The target is the lysozyme inhibitor LprI-like N-terminal domain-containing protein from Vibrio vulnificus.

Target sequence: MVNKILILLIIIYPRISYSIDNPDSPDYIANFTELSERYENEINNSKVNNVEILNAYNEYMLFLDEELNKSFLILKKKMTSENFLKLQQSQRQWILYRDMEFKLIESNWTRNNFGSSYRLSQFSYKSSVIKNRVIQLYYYANNY

Starting nanobody (VHH), numbered sequentially along the chain: EVQLVESGGGLVQAGGSLRLSCVASGIEFSNFGLAWYRQPPGNERDWVATIGKFGTSYADSVKGRFTVSRDNAKNTLYLQMNSLEPEDTATYYCWDALEGIWGQGTLVTVSS

Folding the sequences together gives this model.
């Protein structure tokens, strides 16, 4: 790359996210991460009562599902029709994967097999599956 | 070949109720977002309600009055509309987010 001054600027600003995409576009990852962290903090701070913890996880799952749909629709607006058809095919397979993974999680981590905290493990694994897909789709959206 | 068909619209007096249905053919409704939209006369389509795997969400203007639900055995999406107001007058559309397809619409007219 280029010259001494450009290399020095890259070194001096290593934590600055350099986006060559549209600078007027929202930072979808940063926005999602901020909201996701608020939900996760609520769960972590509510460990006094199992019912309250499970309610907080259910609200988080609803939030993640809403963000999954939002990220998919943002990509519909940004992608060509041809490439969006490929995303639709990918999303159909991911939905099948999600649903089967949830069945595995529900059947394997039970009170008999994992003890009294089994629901917390189930919820943690389920939310991770959805959260990871939302992050992936928002990464795609950030690059337009 | 793949179609969403809405039904249950009609003329109703303010304060009344209607239940809309949307039947899918050629596909099965996925466990992904399904939604109702409405288009008031002379206006653009507005989001009304969504049902996903983990719950439902509603536009502020219908919250508490409308309920979205689904019956997977019948491949049908429902919208229960209570306490109808004249501003609810619109053509109501079923929408599948994954497939990106719309129904033909069903007209709801709420008279004073």
């Amino acid at each position: 790359m280029v010259n001494k001054i450009l290399i020095l600027l890259i070194i001096i600003y290593p934590r600055i996210s350099y986006s060559i995409d549209n600078p007027d576009s929202p930072d979808y990852i940063a926005n999602f991460t901020e909201l996701s962290e608020r939900y996760e903090n609520e769960i972590n701070n509510s460990k006094v009562n199992n019912v309250e913890i499970l309610n907080a996880y259910n609200e988080y799952m609803l939030f993640l599902d809403e963000e999954l749909n939002k990220s998919f629709l943002i990509l519909k607006k940004k992608m060509t029709s041809e490439n969006f058809l490929k995303l639709q095919q990918s999303q159909r397979q991911w939905i099948l994967y999600r649903d089967m993974e949830f069945k595995l999680i529900e059947s394997n981590w039970t009170r008999n097999n994992f003890g009294s905290s089994y629901r917390l493990s189930q919820f943690s694994y389920k939310s991770s599956v959805i959260k990871n897909r939302v992050i992936q789709l928002y990464y795609y959206a950030n690059n337009y | 070949e793949v179609q969403l068909v809405e039904s249950g619209g009609g003329l109703v007096q303010a304060g009344g109720s209607l239940r809309l249905s949307c039947v899918a053919s050629g596909i099965e409704f996925s466990n992904f977002g399904l939604a109702w939209y409405r288009q008031p006369p002379g206006n653009e389509r507005d989001w009304v309600a969504t049902i996903g795997k983990f719950g439902t969400s509603y536009a502020d203007s219908v919250k508490g009055r409308f309920t979205v639900s689904r019956d997977n055995a019948k491949n049908t999406l429902y919208l229960q509309m209570n306490s109808l107001e004249p501003e609810d007058t619109a053509t109501y559309y079923c929408w599948d987010a994954l497939e990106g397809i719309w129904g033909q619409g069903t007209l709801v007219t709420v008279s004073s």

All structures and effects on binding reported here come from computation, not experiment.

## Variant 1: G100→D

The prediction for G100→D is affinity-enhancing. In the binder's CDR3, G100 only grazes the target's K76 and Q88. Aspartate lies against K76 and forms a salt bridge with it, so the gain likely comes from giving this lysine a partner of opposite charge. This variant becomes the template, the best design so far and the base for further mutations.

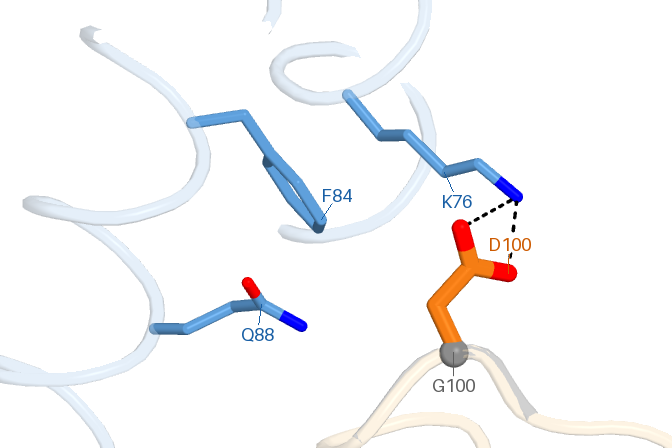
G100→D with target K76, F84 and Q88, showing the old side chain in gray, the new in orange and target residues in blue. The close-ups each come from a single predicted structure, whose polar contacts are dashed; some don't hold up in repeat predictions, and the text doesn't count them.

## Variant 2: F54→K

Where F54→K is made, predicted affinity falls sharply. The template's F54, in CDR2, sits against target M61, D65, F102 and I130, a mostly hydrophobic patch. The variant cannot be placed reliably on the target, so its contacts are unknown. Plausibly, a flexible, charged lysine is a poor substitute for a ring among these nonpolar side chains. F54 stays.

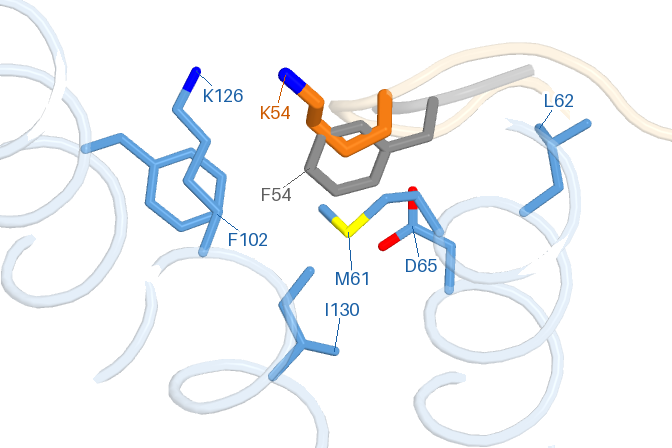
F54→K with target M61, L62, D65, F102, K126 and I130.

## Variant 3: K53→R/L98→E

With K53→R/L98→E in place, the target is predicted to be engaged far worse than by the template. In CDR2, K53 makes a salt bridge to target D99 and a backbone hydrogen bond to D65, and rests against F102 and the like-charged R98. In CDR3, L98 nestles among target F72, Q91, R92 and I95, with a backbone hydrogen bond to Q88.

No dependable binding geometry emerges for the variant. Glutamate may suit the leucine's partly nonpolar site badly, or arginine may crowd the target's R98; the two effects cannot be separated. Neither mutation is kept.

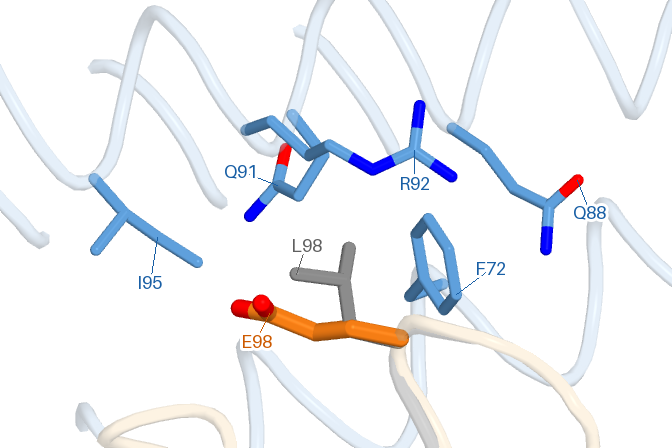
L98→E with target F72, Q88, Q91, R92 and I95, the variant superimposed on the template's pose.

## Variant 4: G52→S/A97→I

The G52→S/A97→I variant is expected to associate with the target about as readily as the template. Both original residues make only marginal contact. In CDR2, S52 now hydrogen-bonds to target D65, while in CDR3, I97 leans on target F72 and L73.

However, the backbone hydrogen bonds from binder G33 to target N69 and from binder K53 to target D65 disappear, and K53 no longer sits close to the positive charge of target R98. Gains and losses may cancel. The template is unchanged.

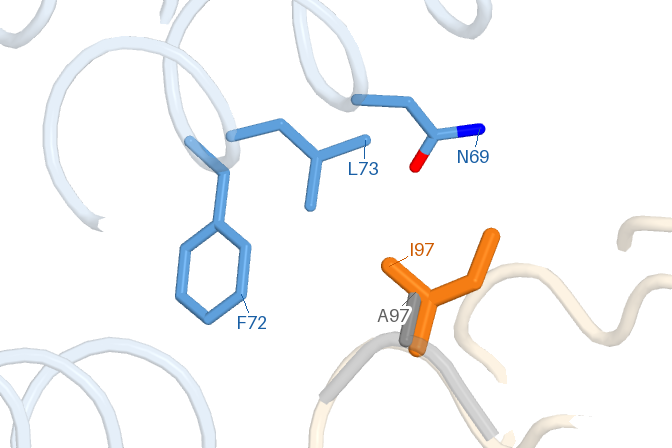
A97→I with target N69, F72 and L73.

## Variant 5: N31→D/S57→T

The sequence containing N31→D/S57→T is predicted to bind more tightly. In CDR1, N31 has a backbone hydrogen bond to target R98 and a hydrogen bond to target D99. Aspartate trades these for a salt bridge with R98, at the price of lying near the negative D99. In CDR2, S57 only brushes target E66, whereas threonine, with its extra methyl, meets both L62 and E66.

Binder K53 loses its salt bridge to target D99, and binder L98 its contact with target I95. The new charge pair, the added packing or both may outweigh these losses. Both mutations enter the template.

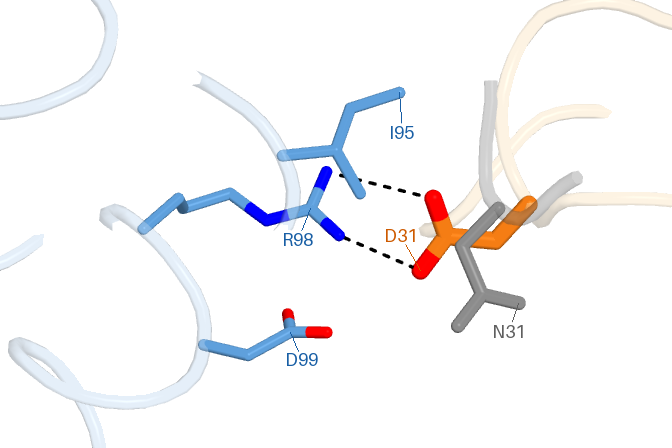
N31→D with target I95, R98 and D99.

## Variant 6: T56→A

The prediction for T56→A is affinity-neutral. Threonine and alanine at this CDR2 position both just skim target L62, suggesting that the threonine's hydroxyl and methyl add little to the interface. The template retains T56.

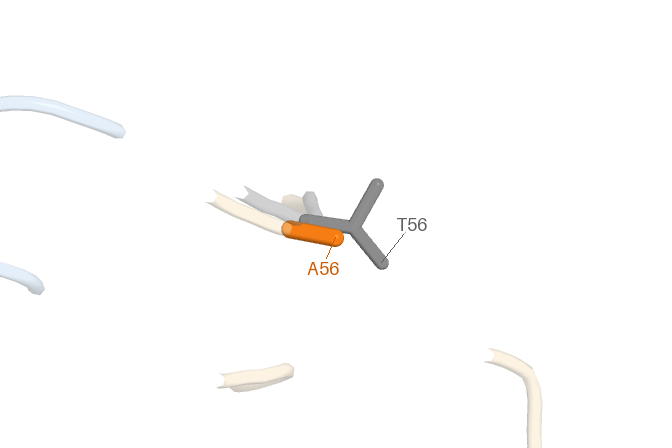
T56→A, with no target residue near enough to be drawn.

## Variant 7: F54→Y/G55→Q

Where F54→Y/G55→Q is made in CDR2, modelled affinity is roughly preserved. Tyrosine keeps the phenylalanine's contacts with target M61, D65 and I130 and adds a backbone hydrogen bond to D65, but loses F102. Glutamine, replacing a glycine that scarcely reaches target L62, hydrogen-bonds to D65 and lies along D65 and E66. Binder T57 also loses touch with L62.

The new polar contacts seem to do no more than offset the lost hydrophobic ones. Neither mutation is adopted.

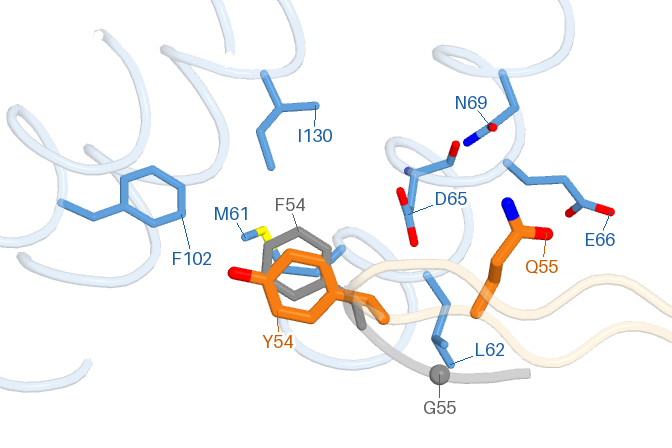
F54→Y/G55→Q with target M61, L62, D65, E66, N69, F102 and I130.

## Variant 8: D31→E/T56→N

With D31→E/T56→N in place, the target is predicted to be engaged worse than by the template. E31 keeps the negative charge but has only a backbone hydrogen bond to target R98 in place of the salt bridge. N56 makes no persistent contact with the target. The binder regains the K53 salt bridge to target D99 and the L98 contact with target I95, evidently without enough benefit.

Since position 56 tolerates alanine, the longer acid's failure to pair with R98 is the likelier cause, though asparagine is not tested alone. The template stands.

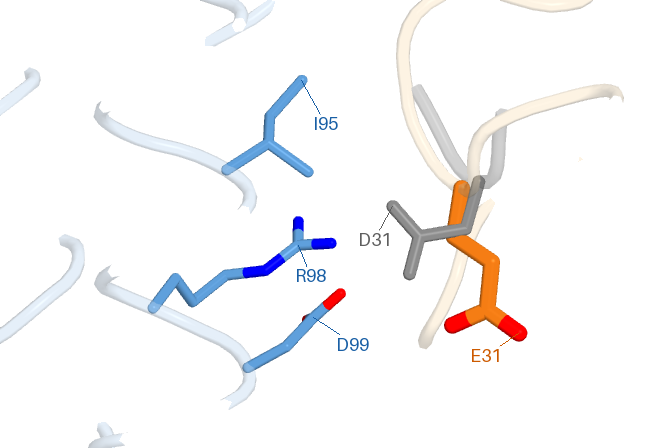
D31→E with target I95, R98 and D99.

## Variant 9: L98→W

The L98→W variant is expected to associate far less readily than the template. Leucine fits among target F72, Q91 and R92 and holds Q88 through a backbone hydrogen bond. With tryptophan, the model settles on no trustworthy complex. The indole may simply be too large. Together with the glutamate variant, this suggests a site that needs moderate size as well as nonpolar character. L98 remains.

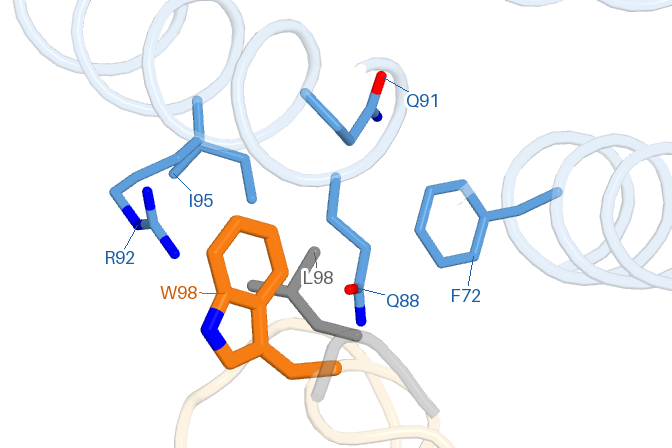
L98→W with target F72, Q88, Q91, R92 and I95.

## Variant 10: G52→Y

The sequence containing G52→Y is predicted to bind more tightly. Glycine makes only glancing contact with target D65, while tyrosine spreads across L62, D65, E66 and N69 on the same helix. Binder F54 also gains a backbone hydrogen bond to D65. The broad ring probably covers surface that neither glycine nor the small serine tried earlier can reach. Y52 joins the template.

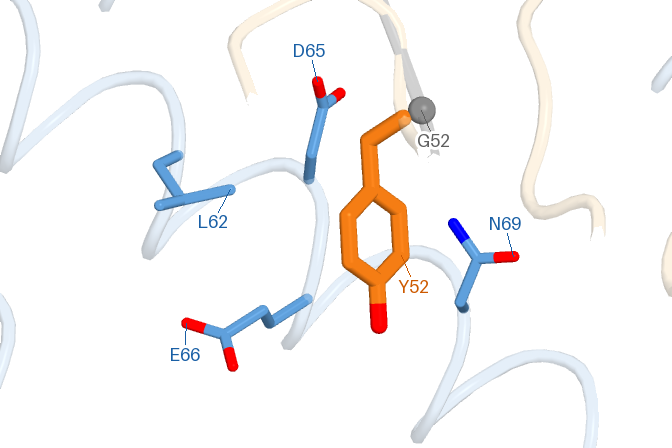
G52→Y with target L62, D65, E66 and N69.

## Variant 11: A97→I

The prediction for A97→I, now made alone, is affinity-neutral. Alanine sits at the edge of contact with target N69 and F72, and isoleucine again reaches F72 and L73. No contact is lost elsewhere, so the contacts do not explain why this extra hydrophobic packing brings no clear gain. The template keeps A97.

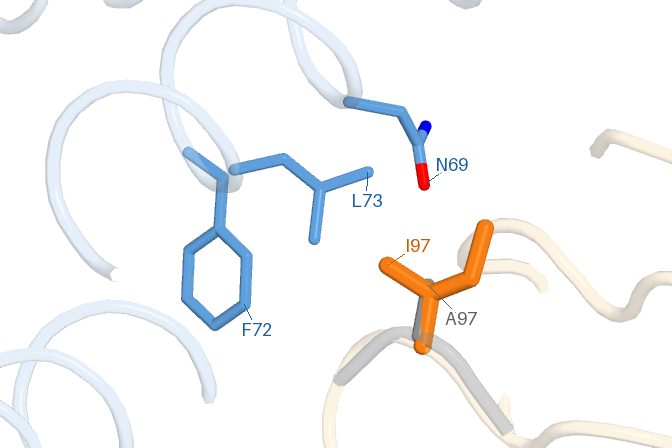
A97→I with target N69, F72 and L73.

## Variant 12: S30→T/G33→N

Where S30→T/G33→N is made in CDR1, predicted affinity drops. T30 rests on target I95, which serine hardly reaches. N33 contacts and hydrogen-bonds to target N69, replacing the glycine's backbone hydrogen bond.

Nearby, binder F32 loses contact with N69, and binder D31 loses its salt bridge to target R98. A side chain at position 33 may displace the loop, although a contribution from T30 cannot be excluded. Both mutations are dropped.

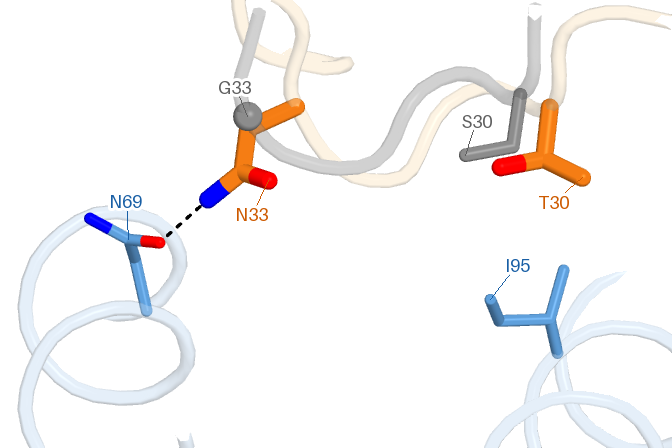
S30→T/G33→N with target N69 and I95.

## Variant 13: S30→W/F32→S

With S30→W/F32→S in place, the target is predicted to be engaged worse than by the template. W30 reaches target R92 and I95, more than the serine does. But F32, which spans target L68, N69, F72, Q91 and I95, gives way to a serine with no stable contact, and binder G33 loses its backbone hydrogen bond to N69.

Removing so well-embedded a ring is the probable cause, though the pairing leaves the tryptophan's own effect unknown. The template is retained.

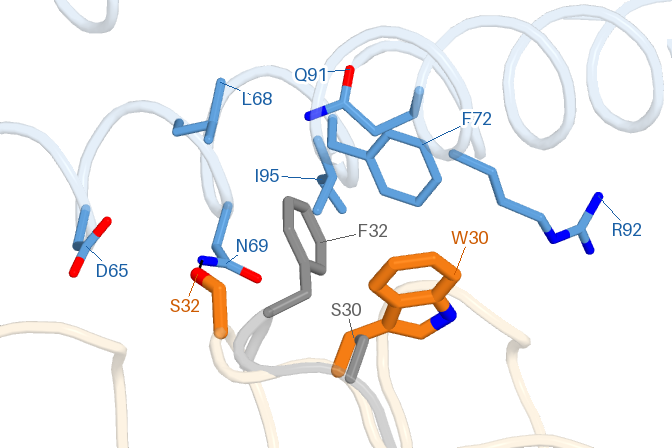
S30→W/F32→S with target D65, L68, N69, F72, Q91, R92 and I95.

## Variant 14: G33→F

The G33→F variant is expected to associate less readily than the template. Phenylalanine presses against target D65, L68 and N69, but the glycine's backbone hydrogen bond to N69 is gone, as is the contact between binder F32 and N69. This single mutation supports the idea that the loop's close approach matters more here than added bulk. G33 stays.

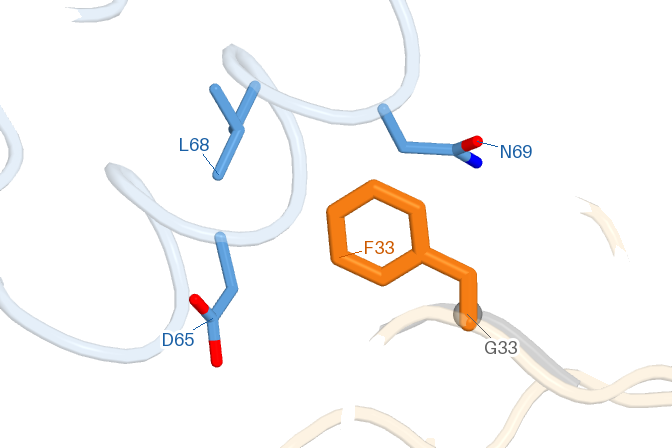
G33→F with target D65, L68 and N69.

## Variant 15: G33→I

The sequence containing G33→I is predicted to bind more loosely. Isoleucine touches target N69 but lacks the backbone hydrogen bond. Binder F32 again loses N69, binder L98 loses target F72, and the salt bridge from binder D31 to target R98 gives way to a backbone hydrogen bond. Binder K53 recovers its salt bridge to target D99, apparently too little to compensate.

Polar, aromatic and branched replacements all disturb the same N69 contacts, suggesting that this position has little room for a side chain. The mutation is not kept.

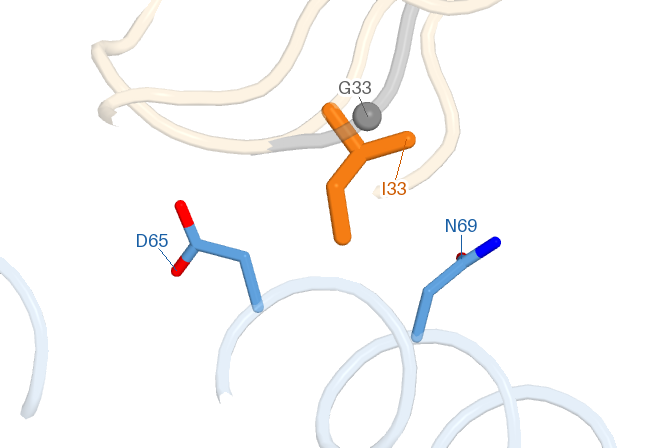
G33→I with target D65 and N69.

## The final design and what the target favors

The best design overall is variant 10, which carries N31→D/G52→Y/S57→T/G100→D. It is predicted to bind far better than the starting nanobody, with a confidently modelled interface.

Final sequence: EVQLVESGGGLVQAGGSLRLSCVASGIEFSDFGLAWYRQPPGNERDWVATIYKFGTTYADSVKGRFTVSRDNAKNTLYLQMNSLEPEDTATYYCWDALEDIWGQGTLVTVSS

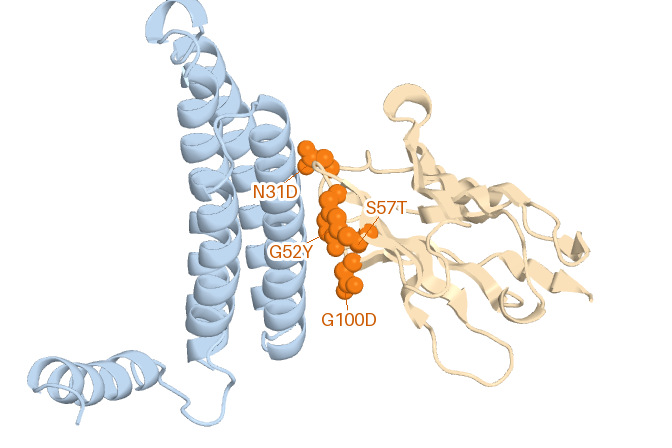
The whole final complex, with the target in pale blue, the binder in pale orange and side chains that differ from the start as orange spheres.

On this helical surface, the predictions favor a nonpolar core supplied by all three binder loops. Aromatic F32 covers the target's L68, F72 and I95, and aromatic F54 covers its M61, F102 and I130. A medium-sized leucine at binder position 98 fits beside target F72, Q91 and R92, and W95 meets target L73. Along the target helix from L62 to N69, a broad ring at binder position 52 helps, with T57 alongside, while glycine at 33 allows a backbone hydrogen bond to N69.

Around that core, the predictions favor acids facing the target's basic residues: binder D100 at K76, E99 at R92 and D31 at R98. At position 31, aspartate forms the salt bridge that glutamate misses, though each is tested only alongside another mutation.

The predictions argue against lysine at binder position 54, tryptophan at 98 and added bulk at 33 and, less directly, against a charge at 98 or losing the ring at 32. Trimming position 56 or enlarging 97 changes little. New contacts appear most useful when they leave the core packing and backbone hydrogen bonds intact.